The target is a bacterial anti-sigma factor antagonist: MDINRTHYNRCSVVWANGRIDTNTAPDLEKAFKEVINENKANIVFDMDEVNFISSRGIWVILETQKACKREDGDFVIAQANEDIKKSLDLAGVQHFVHMYDDLIEAVGSF

The starting antibody Fv, numbered sequentially along each chain, is: VH: QVQLVQSGAEVKETGESLNISCKVSGNIFSYQWISWVRQMPGNGLEWMGRILPGSSKTNYRPSFQGHVTISADKSTSTAYLQWRSLKASDTAMYYCARSDIESIGDTQDPGSLQIWGQGTMVTVSS VL: EIVMTQSPLTLPVTPGAPASISCRSSQSPSSRRASSLRDWYLQKPGQSPQLLIYLLALRESGVPDRFSGSGSGTDFTLKISRVEAEDVGVYYCMQPSSGNDFGQGTRLEIK

Computed backbone of the complex, before any changes:
Amino acid sequence: MDINRTHYNRCSVVWANGRIDTNTAPDLEKAFKEVINENKANIVFDMDEVNFISSRGIWVILETQKACKREDGDFVIAQANEDIKKSLDLAGVQHFVHMYDDLIEAVGSF
Amino acid sequence: QVQLVQSGAEVKETGESLNISCKVSGNIFSYQWISWVRQMPGNGLEWMGRILPGSSKTNYRPSFQGHVTISADKSTSTAYLQWRSLKASDTAMYYCARSDIESIGDTQDPGSLQIWGQGTMVTVSS
Amino acid sequence: EIVMTQSPLTLPVTPGAPASISCRSSQSPSSRRASSLRDWYLQKPGQSPQLLIYLLALRESGVPDRFSGSGSGTDFTLKISRVEAEDVGVYYCMQPSSGNDFGQGTRLEIK
Repeated sequence: MDINRTHYNRCSVVWANGRIDTNTAPDLEKAFKEVINENKANIVFDMDEVNFISSRGIWVILETQKACKREDGDFVIAQANEDIKKSLDLAGVQHFVHMYDDLIEAVGSF
Repeated sequence: QVQLVQSGAEVKETGESLNISCKVSGNIFSYQWISWVRQMPGNGLEWMGRILPGSSKTNYRPSFQGHVTISADKSTSTAYLQWRSLKASDTAMYYCARSDIESIGDTQDPGSLQIWGQGTMVTVSS
Repeated sequence: EIVMTQSPLTLPVTPGAPASISCRSSQSPSSRRASSLRDWYLQKPGQSPQLLIYLLALRESGVPDRFSGSGSGTDFTLKISRVEAEDVGVYYCMQPSSGNDFGQGTRLEIK
């Protein structure tokens, strides 16, 4: 799984490819923590190339959103496919994390 | 705060070598792509190539491949554009520009050119 | 290598009038993320280029809200709702990719 990040004035975009499972979720958590530790608590997670998310991956999303809020920032999701959206919806993520179909809309929300 | 400070104007003759520099301040140099952009007199912007200083990975526009060399020195946070043998057609303004993208994996996304140097004018006479 | 084609190449505008510049990429984006990577740059007379619009439609810090970007597929557009004298310069589109190919430039002039 590759993890990349771009820092705009509005927010940081973090994106990854492939599966977010028990083996890869710790790497994603570390990447988010590094962004927040750089005082960049406005995060867009672009899931366009993510094809699977486990319960551990969902936990990382929710914990990262909490960490962003503690720093007076926010965490949003962009471009999750229909299967990913269903998994996130079943876990109730939509109650805590705004999800956008469009990356531009997600970055622009900041 | 990031600044890109370029070396001063150069007046050269054909066949001479040249090395111009772009010093990056205020950020982590190794993880951010530095591009070089040429502007010939009266003409538009031409992207020449880029370097990721941490890995020394380079990409060149094919028309510049073999004509120029892009390099970086991590110890001085400086990117370089080098000619072994200048031509009169190398007379141009040269900009360095930085993308704020950091690559942790295999991705080659260069990002937007957010921060620009002041430019270095190179004049090559026959 | 991607060819970016701008239109028009010269744009004389009466102060206060709207302006529109179009750009076409020779290559379709490979992904939805790639399709959002659309930039506009301004080079004012005697200055370095500056980023105006990134991610198709988002203004860089300090850019007035009279500037807007839009588009889809291979086509994207920069609009200025009311041209001011300070807007004079050359506008370049660019698509960040494996290379950073610029359009030919559009010279905006006050007539």

Every structure and effect described here is a computed prediction, and no binding was measured.

Design 1 makes the light-chain replacements R32K and R33I in CDR-L1. Predicted affinity turns out far lower than for the template, the best design so far, which here is the starting antibody. R32 had hydrogen-bonded to target Q79 and the D101 backbone, while R33 lay against target W15 and formed a salt bridge with D46. The variant has no reliable pose. Lysine offers fewer hydrogen bonds than arginine and isoleucine has no charge, so either could be responsible.

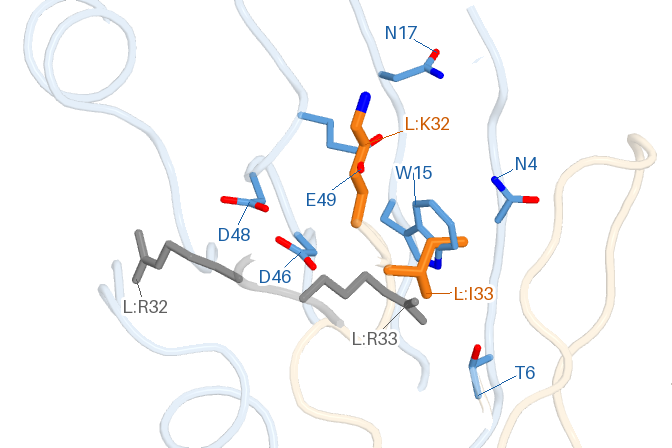
Light-chain R32K and R33I, overlaid on the template's pose near target W15, D46 and D48, with old side chains gray, new ones orange and target residues blue. These views use one predicted model apiece and draw its polar contacts as dashes; only those that persist from model to model count as bonds in the text.

Design 2 combines heavy-chain I104V in CDR-H3 with light-chain R33Y. The target is predicted to associate less readily with it than with the template, and its position is uncertain. Heavy-chain I104 had bonded backbone to backbone with target I3, which valine could also do. Suspicion therefore leans toward tyrosine, which cannot supply R33's charge beside target D46, though neither replacement is tested alone.

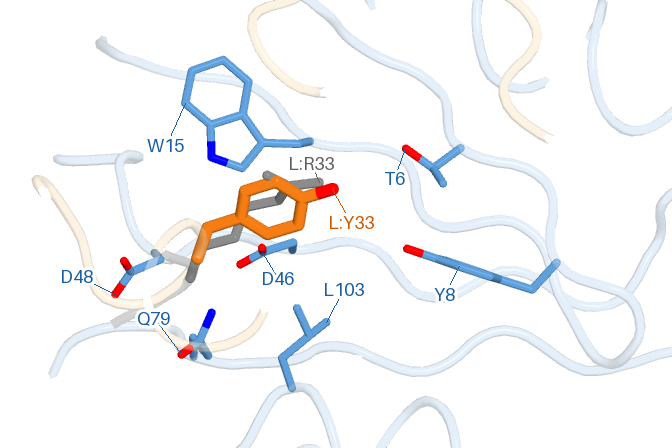
Light-chain R33Y near target W15, D46 and L103.

Design 3, with heavy-chain I104K and light-chain S35L in CDR-L1, is predicted to outbind the template, and both are carried forward. The backbone bond to target I3 gives way to a salt bridge between the long, positive lysine and target E34, and heavy-chain D100 settles against target T6. Light-chain position 35 has no lasting target contact before or after. The lysine offers the more visible explanation, but the credit belongs to the pair.

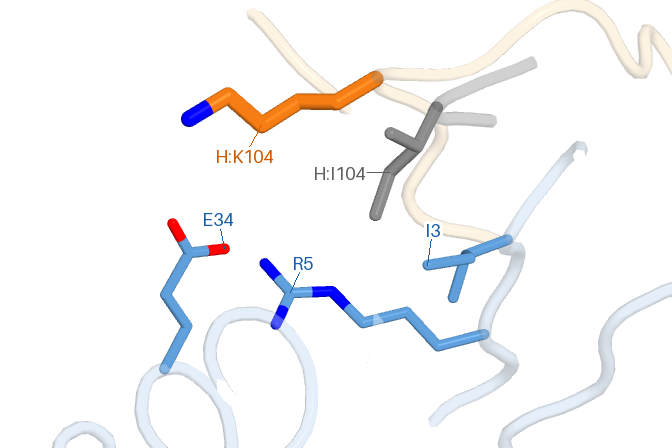
Heavy-chain I104K with target I3, R5 and E34.

Design 4 brings heavy-chain D106N in CDR-H3, light-chain L37W in CDR-L1 and light-chain L55N in CDR-L2. Following these replacements, the target is expected to be bound far worse, and no dependable complex emerges. D106 had only grazed target D2, and L37 target Y8, whereas L55 had nestled against target Y8 and V107. Polar asparagine is a poor match for that nonpolar surface, and the bulky tryptophan may add crowding.

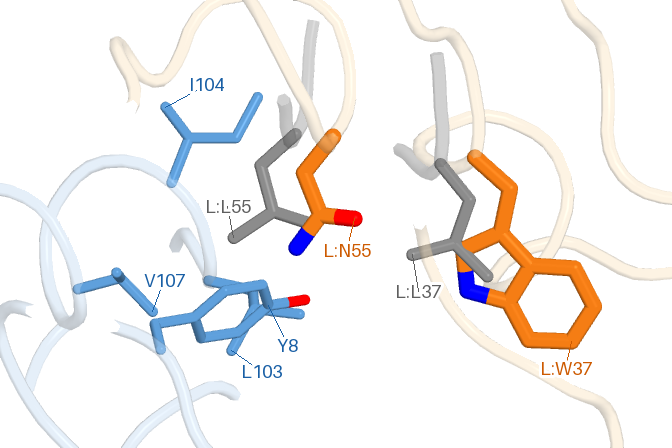
Light-chain L55N and L37W, overlaid on the template's pose beside target Y8, L103, I104 and V107.

Design 5 carries light-chain S36D in CDR-L1 and L58G in CDR-L2. If these are introduced, modelled binding weakens sharply. S36 had rested on target I104, and L58 had covered I104, V107 and G108 on the same target helix. No clear pose remains. Aspartate brings a charge to a hydrophobic patch while glycine removes the side chain covering it, and both are plausible costs.

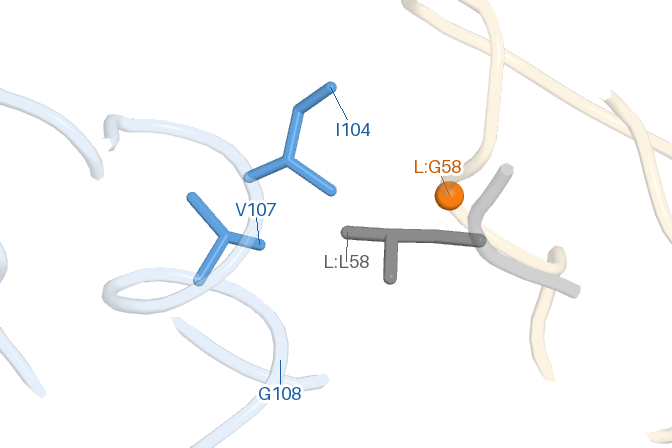
Light-chain L58G, overlaid on the template's pose at target I104, V107 and G108.

Design 6 swaps in heavy-chain T107V in CDR-H3, which leaves a stronger predicted binder and becomes the template. The threonine had only brushed target N4 and W15, while the valine sits firmly against N4. The two are nearly the same shape, with a methyl in place of a hydroxyl, so this spot seems to reward nonpolar contact.

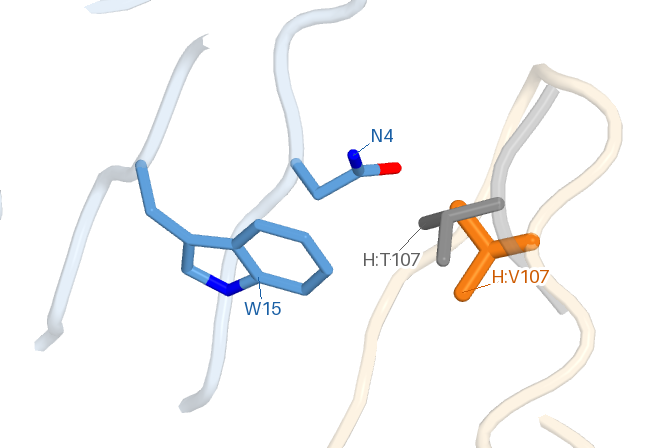
Heavy-chain T107V beside target N4 and W15.

Design 7 tries light-chain L37F, and computed affinity turns out lower. Like the leucine, the phenylalanine only skims target Y8. Heavy-chain V107 gains contact with target D2 and W15, but light-chain S36 loses its hold on target I104. The larger ring may shift CDR-L1 without adding a useful contact of its own, which would also fit the tryptophan in design 4.

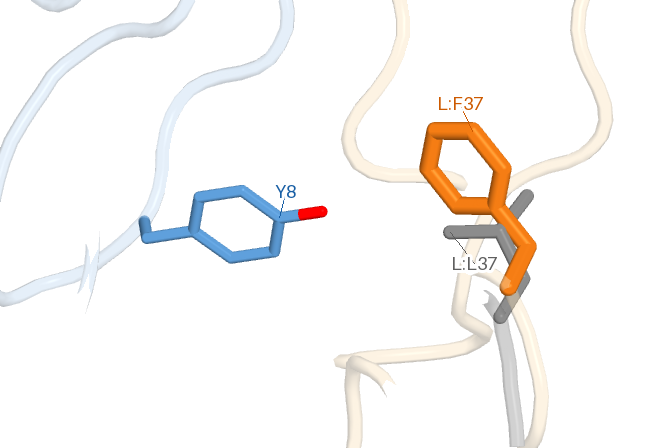
Light-chain L37F next to target Y8.

Design 8 makes light-chain R59F in CDR-L2. The target is predicted to associate far less readily with this variant, which cannot be placed with certainty. R59 had only a glancing contact with target R10, too little to explain so large a drop. The arginine may help shape the loop whose leucines meet the target helix.

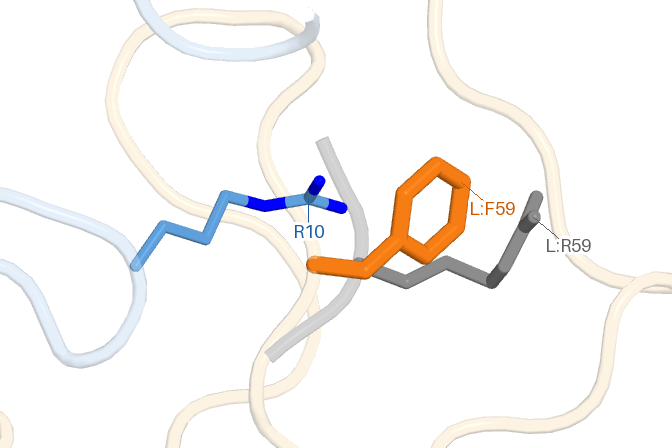
Light-chain R59F, overlaid on the template's pose near target R10.

Design 9, with heavy-chain Q114Y in CDR-H3 and light-chain Y54W in the framework just before CDR-L2, is predicted to underperform the template by a wide margin. Q114 had hydrogen-bonded to the target H7 backbone, and Y54 had leaned on target Y8 while hydrogen-bonding to R10. The new pose is unreliable. Both replacements add bulk and change a hydrogen-bonding group, so the blame cannot be divided.

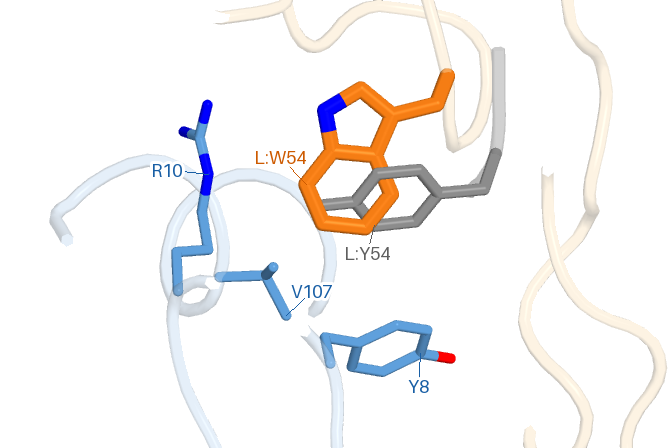
Light-chain Y54W among target Y8, R10 and V107.

Design 10 makes light-chain Y54D alone. Following it, the target is expected to be bound much worse, again without a trustworthy pose. Aspartate might seem a good partner for target R10, but it is short and has no ring to lay against Y8. Together with the tryptophan variant, this suggests that the site needs tyrosine's particular combination of ring and hydroxyl.

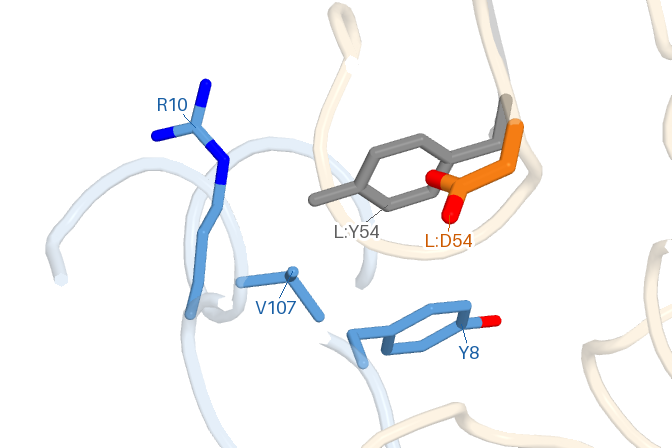
Light-chain Y54D, overlaid on the template's pose by target Y8, R10 and V107.

Design 11 carries heavy-chain P110G in CDR-H3. If it is introduced, modelled binding improves, so it joins the template. Neither proline nor glycine makes steady contact with the target, and the effect is probably indirect, with a freer backbone letting the loop settle differently. Light-chain R33 gains a hydrogen bond to target T6. Heavy-chain K104 loses its salt bridge with target E34, so that pairing appears dispensable.

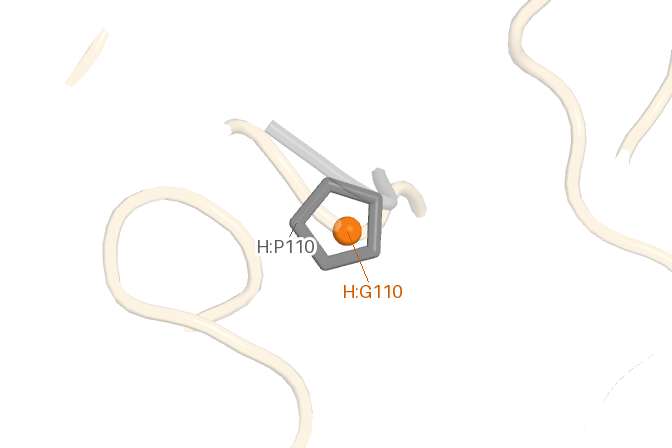
Heavy-chain P110G, with no target residue close enough to be drawn.

Design 12 swaps in light-chain S31G in CDR-L1 and R59Q in CDR-L2, leaving a far weaker predicted binder with no settled pose. S31 had sat at the fringe of target D48 and E49, and R59 at the fringe of R10. Such light contacts explain little. Glycine may loosen CDR-L1, but this is also another large drop on losing R59, now to a polar residue.

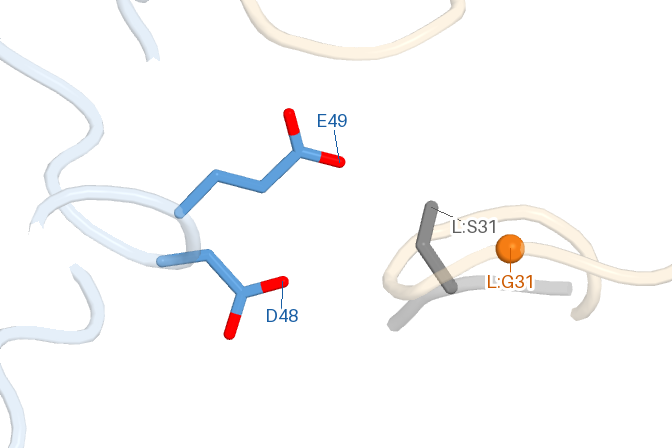
Light-chain S31G, overlaid on the template's pose near target D48 and E49.

Design 13 makes heavy-chain Q114E, and predicted affinity turns out lower. The hydrogen bond to the target H7 backbone fades to a faint contact, and heavy-chain D100 shifts from target T6 to H7. Glutamate has glutamine's shape but cannot donate a side-chain hydrogen bond. A well-placed amide therefore seems to matter here, and the tyrosine in design 9 lacks one too.

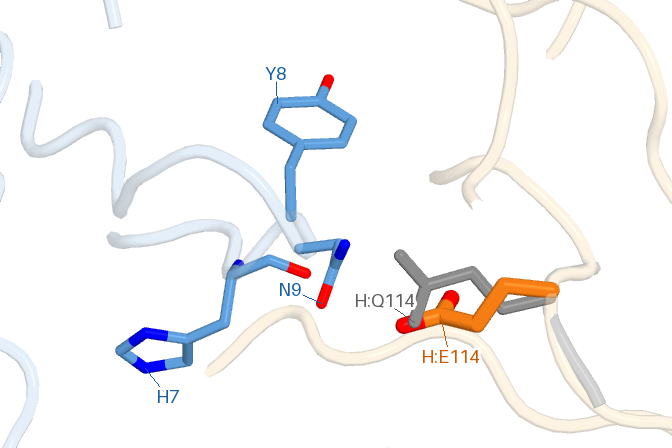
Heavy-chain Q114E beside target H7, Y8 and N9.

Design 14 combines heavy-chain Y31H in CDR-H1, P53L in CDR-H2 and S103N in CDR-H3. The target is predicted to associate more readily with this variant, and all three are kept. Where the tyrosine made no steady contact, H31 fits against target H7 and E38 and hydrogen-bonds to E38. Position 53 still makes no lasting contact, and position 103 trades a hydrogen bond to target N4 for light contact with N4 and W15.

Nearby, heavy-chain D100 moves from target T6 to H7 and forms a salt bridge with K40, and heavy-chain K104 meets target D2. Heavy-chain E102 loses a hydrogen bond to target H7 but escapes the like charge of E38. Any of these shifts could contribute.

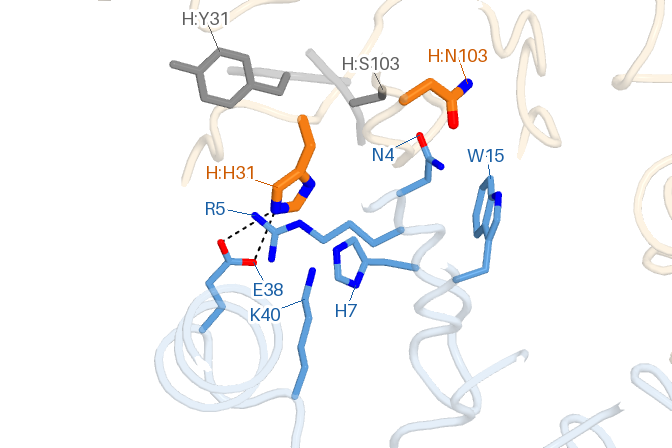
Heavy-chain Y31H and S103N with target N4, H7, W15 and E38.

Design 15, with heavy-chain H31K, is predicted to underperform the template. Although lysine could in principle pair with target E38, it finds no stable contact, and heavy-chain K104 also leaves target D2. Since tyrosine did not engage here either, the site seems to prefer histidine's compact, hydrogen-bonding ring to a larger ring or a flexible positive charge.

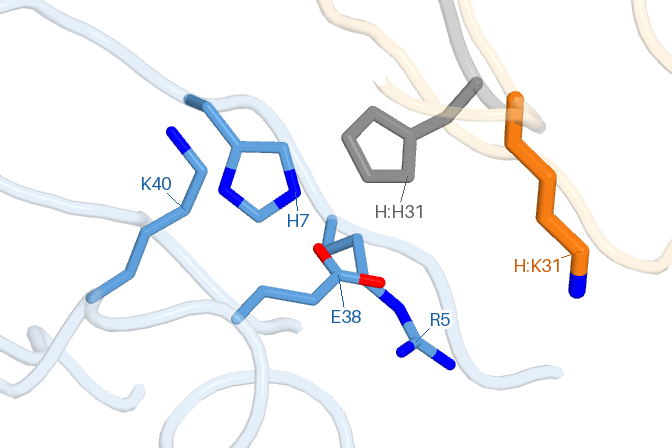
Heavy-chain H31K near target R5, H7, E38 and K40.

Design 16 pairs heavy-chain D109E in CDR-H3 with light-chain A34R in CDR-L1. Following these replacements, the target is expected to be bound better, and both are retained. D109 had grazed target T6 and W15, E109 grazes only W15, and light-chain position 34 has no steady contact either way. The gain may come from their neighbors: heavy-chain H31 meets target R5, D100 makes a backbone hydrogen bond to T6, and I101 reaches W15. The salt bridges from heavy-chain D100 to target K40 and from light-chain R33 to target D46 both disappear, so neither seems essential.

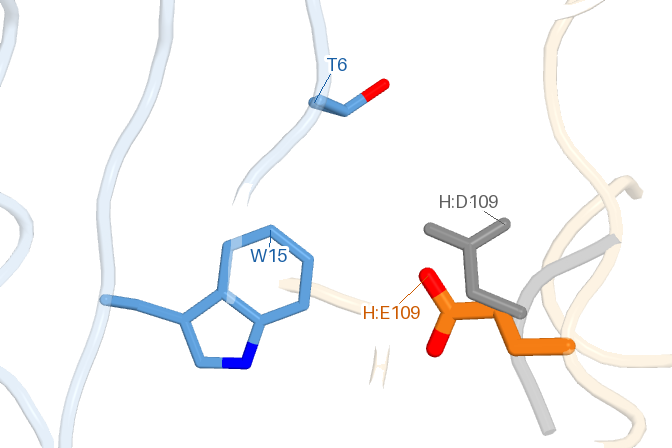
Heavy-chain D109E near target T6 and W15.

Design 16 is the best overall, with a confidently modelled interface and far stronger predicted binding than the starting antibody: VH: QVQLVQSGAEVKETGESLNISCKVSGNIFSHQWISWVRQMPGNGLEWMGRILLGSSKTNYRPSFQGHVTISADKSTSTAYLQWRSLKASDTAMYYCARSDIENKGDVQEGGSLQIWGQGTMVTVSS VL: EIVMTQSPLTLPVTPGAPASISCRSSQSPSSRRRLSLRDWYLQKPGQSPQLLIYLLALRESGVPDRFSGSGSGTDFTLKISRVEAEDVGVYYCMQPSSGNDFGQGTRLEIK

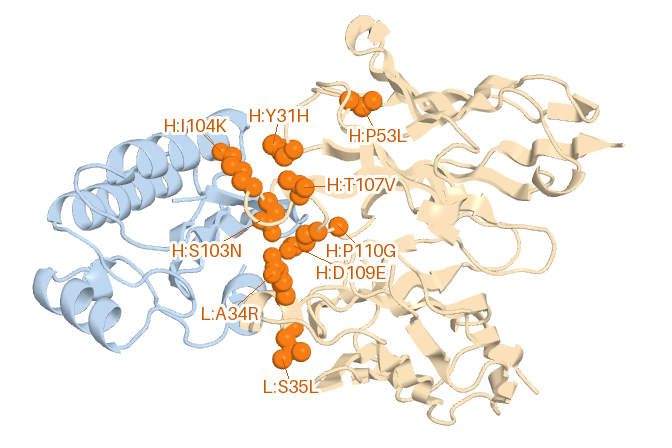
The whole final complex, with the target pale blue, the binder pale orange and the side chains that differ from the start as orange spheres.

The predictions favor a binder that runs CDR-H3 along the target's N-terminal strand. Heavy-chain D100 and E102 bond backbone to backbone with target H7 and R5, with E102 adding a salt bridge to R5, while I101 and N103 lie against target W15. Around them, the preferred heavy-chain residues are a small nonpolar valine at 107, a flexible glycine at 110, glutamine at 114 for the target H7 backbone, and histidine at 31 for target R5, H7 and E38.

On the light chain, the predictions favor leucines at 55, 56 and 58 and a small, uncharged S36 over the hydrophobic surface around target Y8, I104 and V107. Y54 spans target Y8 and R10. Arginines are best kept at 32, for target D48 and Q79, at 33, for W15 and L103, and at 59, beside R10, although the evidence for 32 and 33 comes only from combined replacements.

The predictions argue against putting polar residues or gaps over the hydrophobic helix, enlarging light-chain L37, or trading a fitted hydrogen bond for a charge that merely looks complementary. Several salt bridges vanish as predicted binding improves, so close fit and backbone hydrogen bonds appear to be the better guide for this target.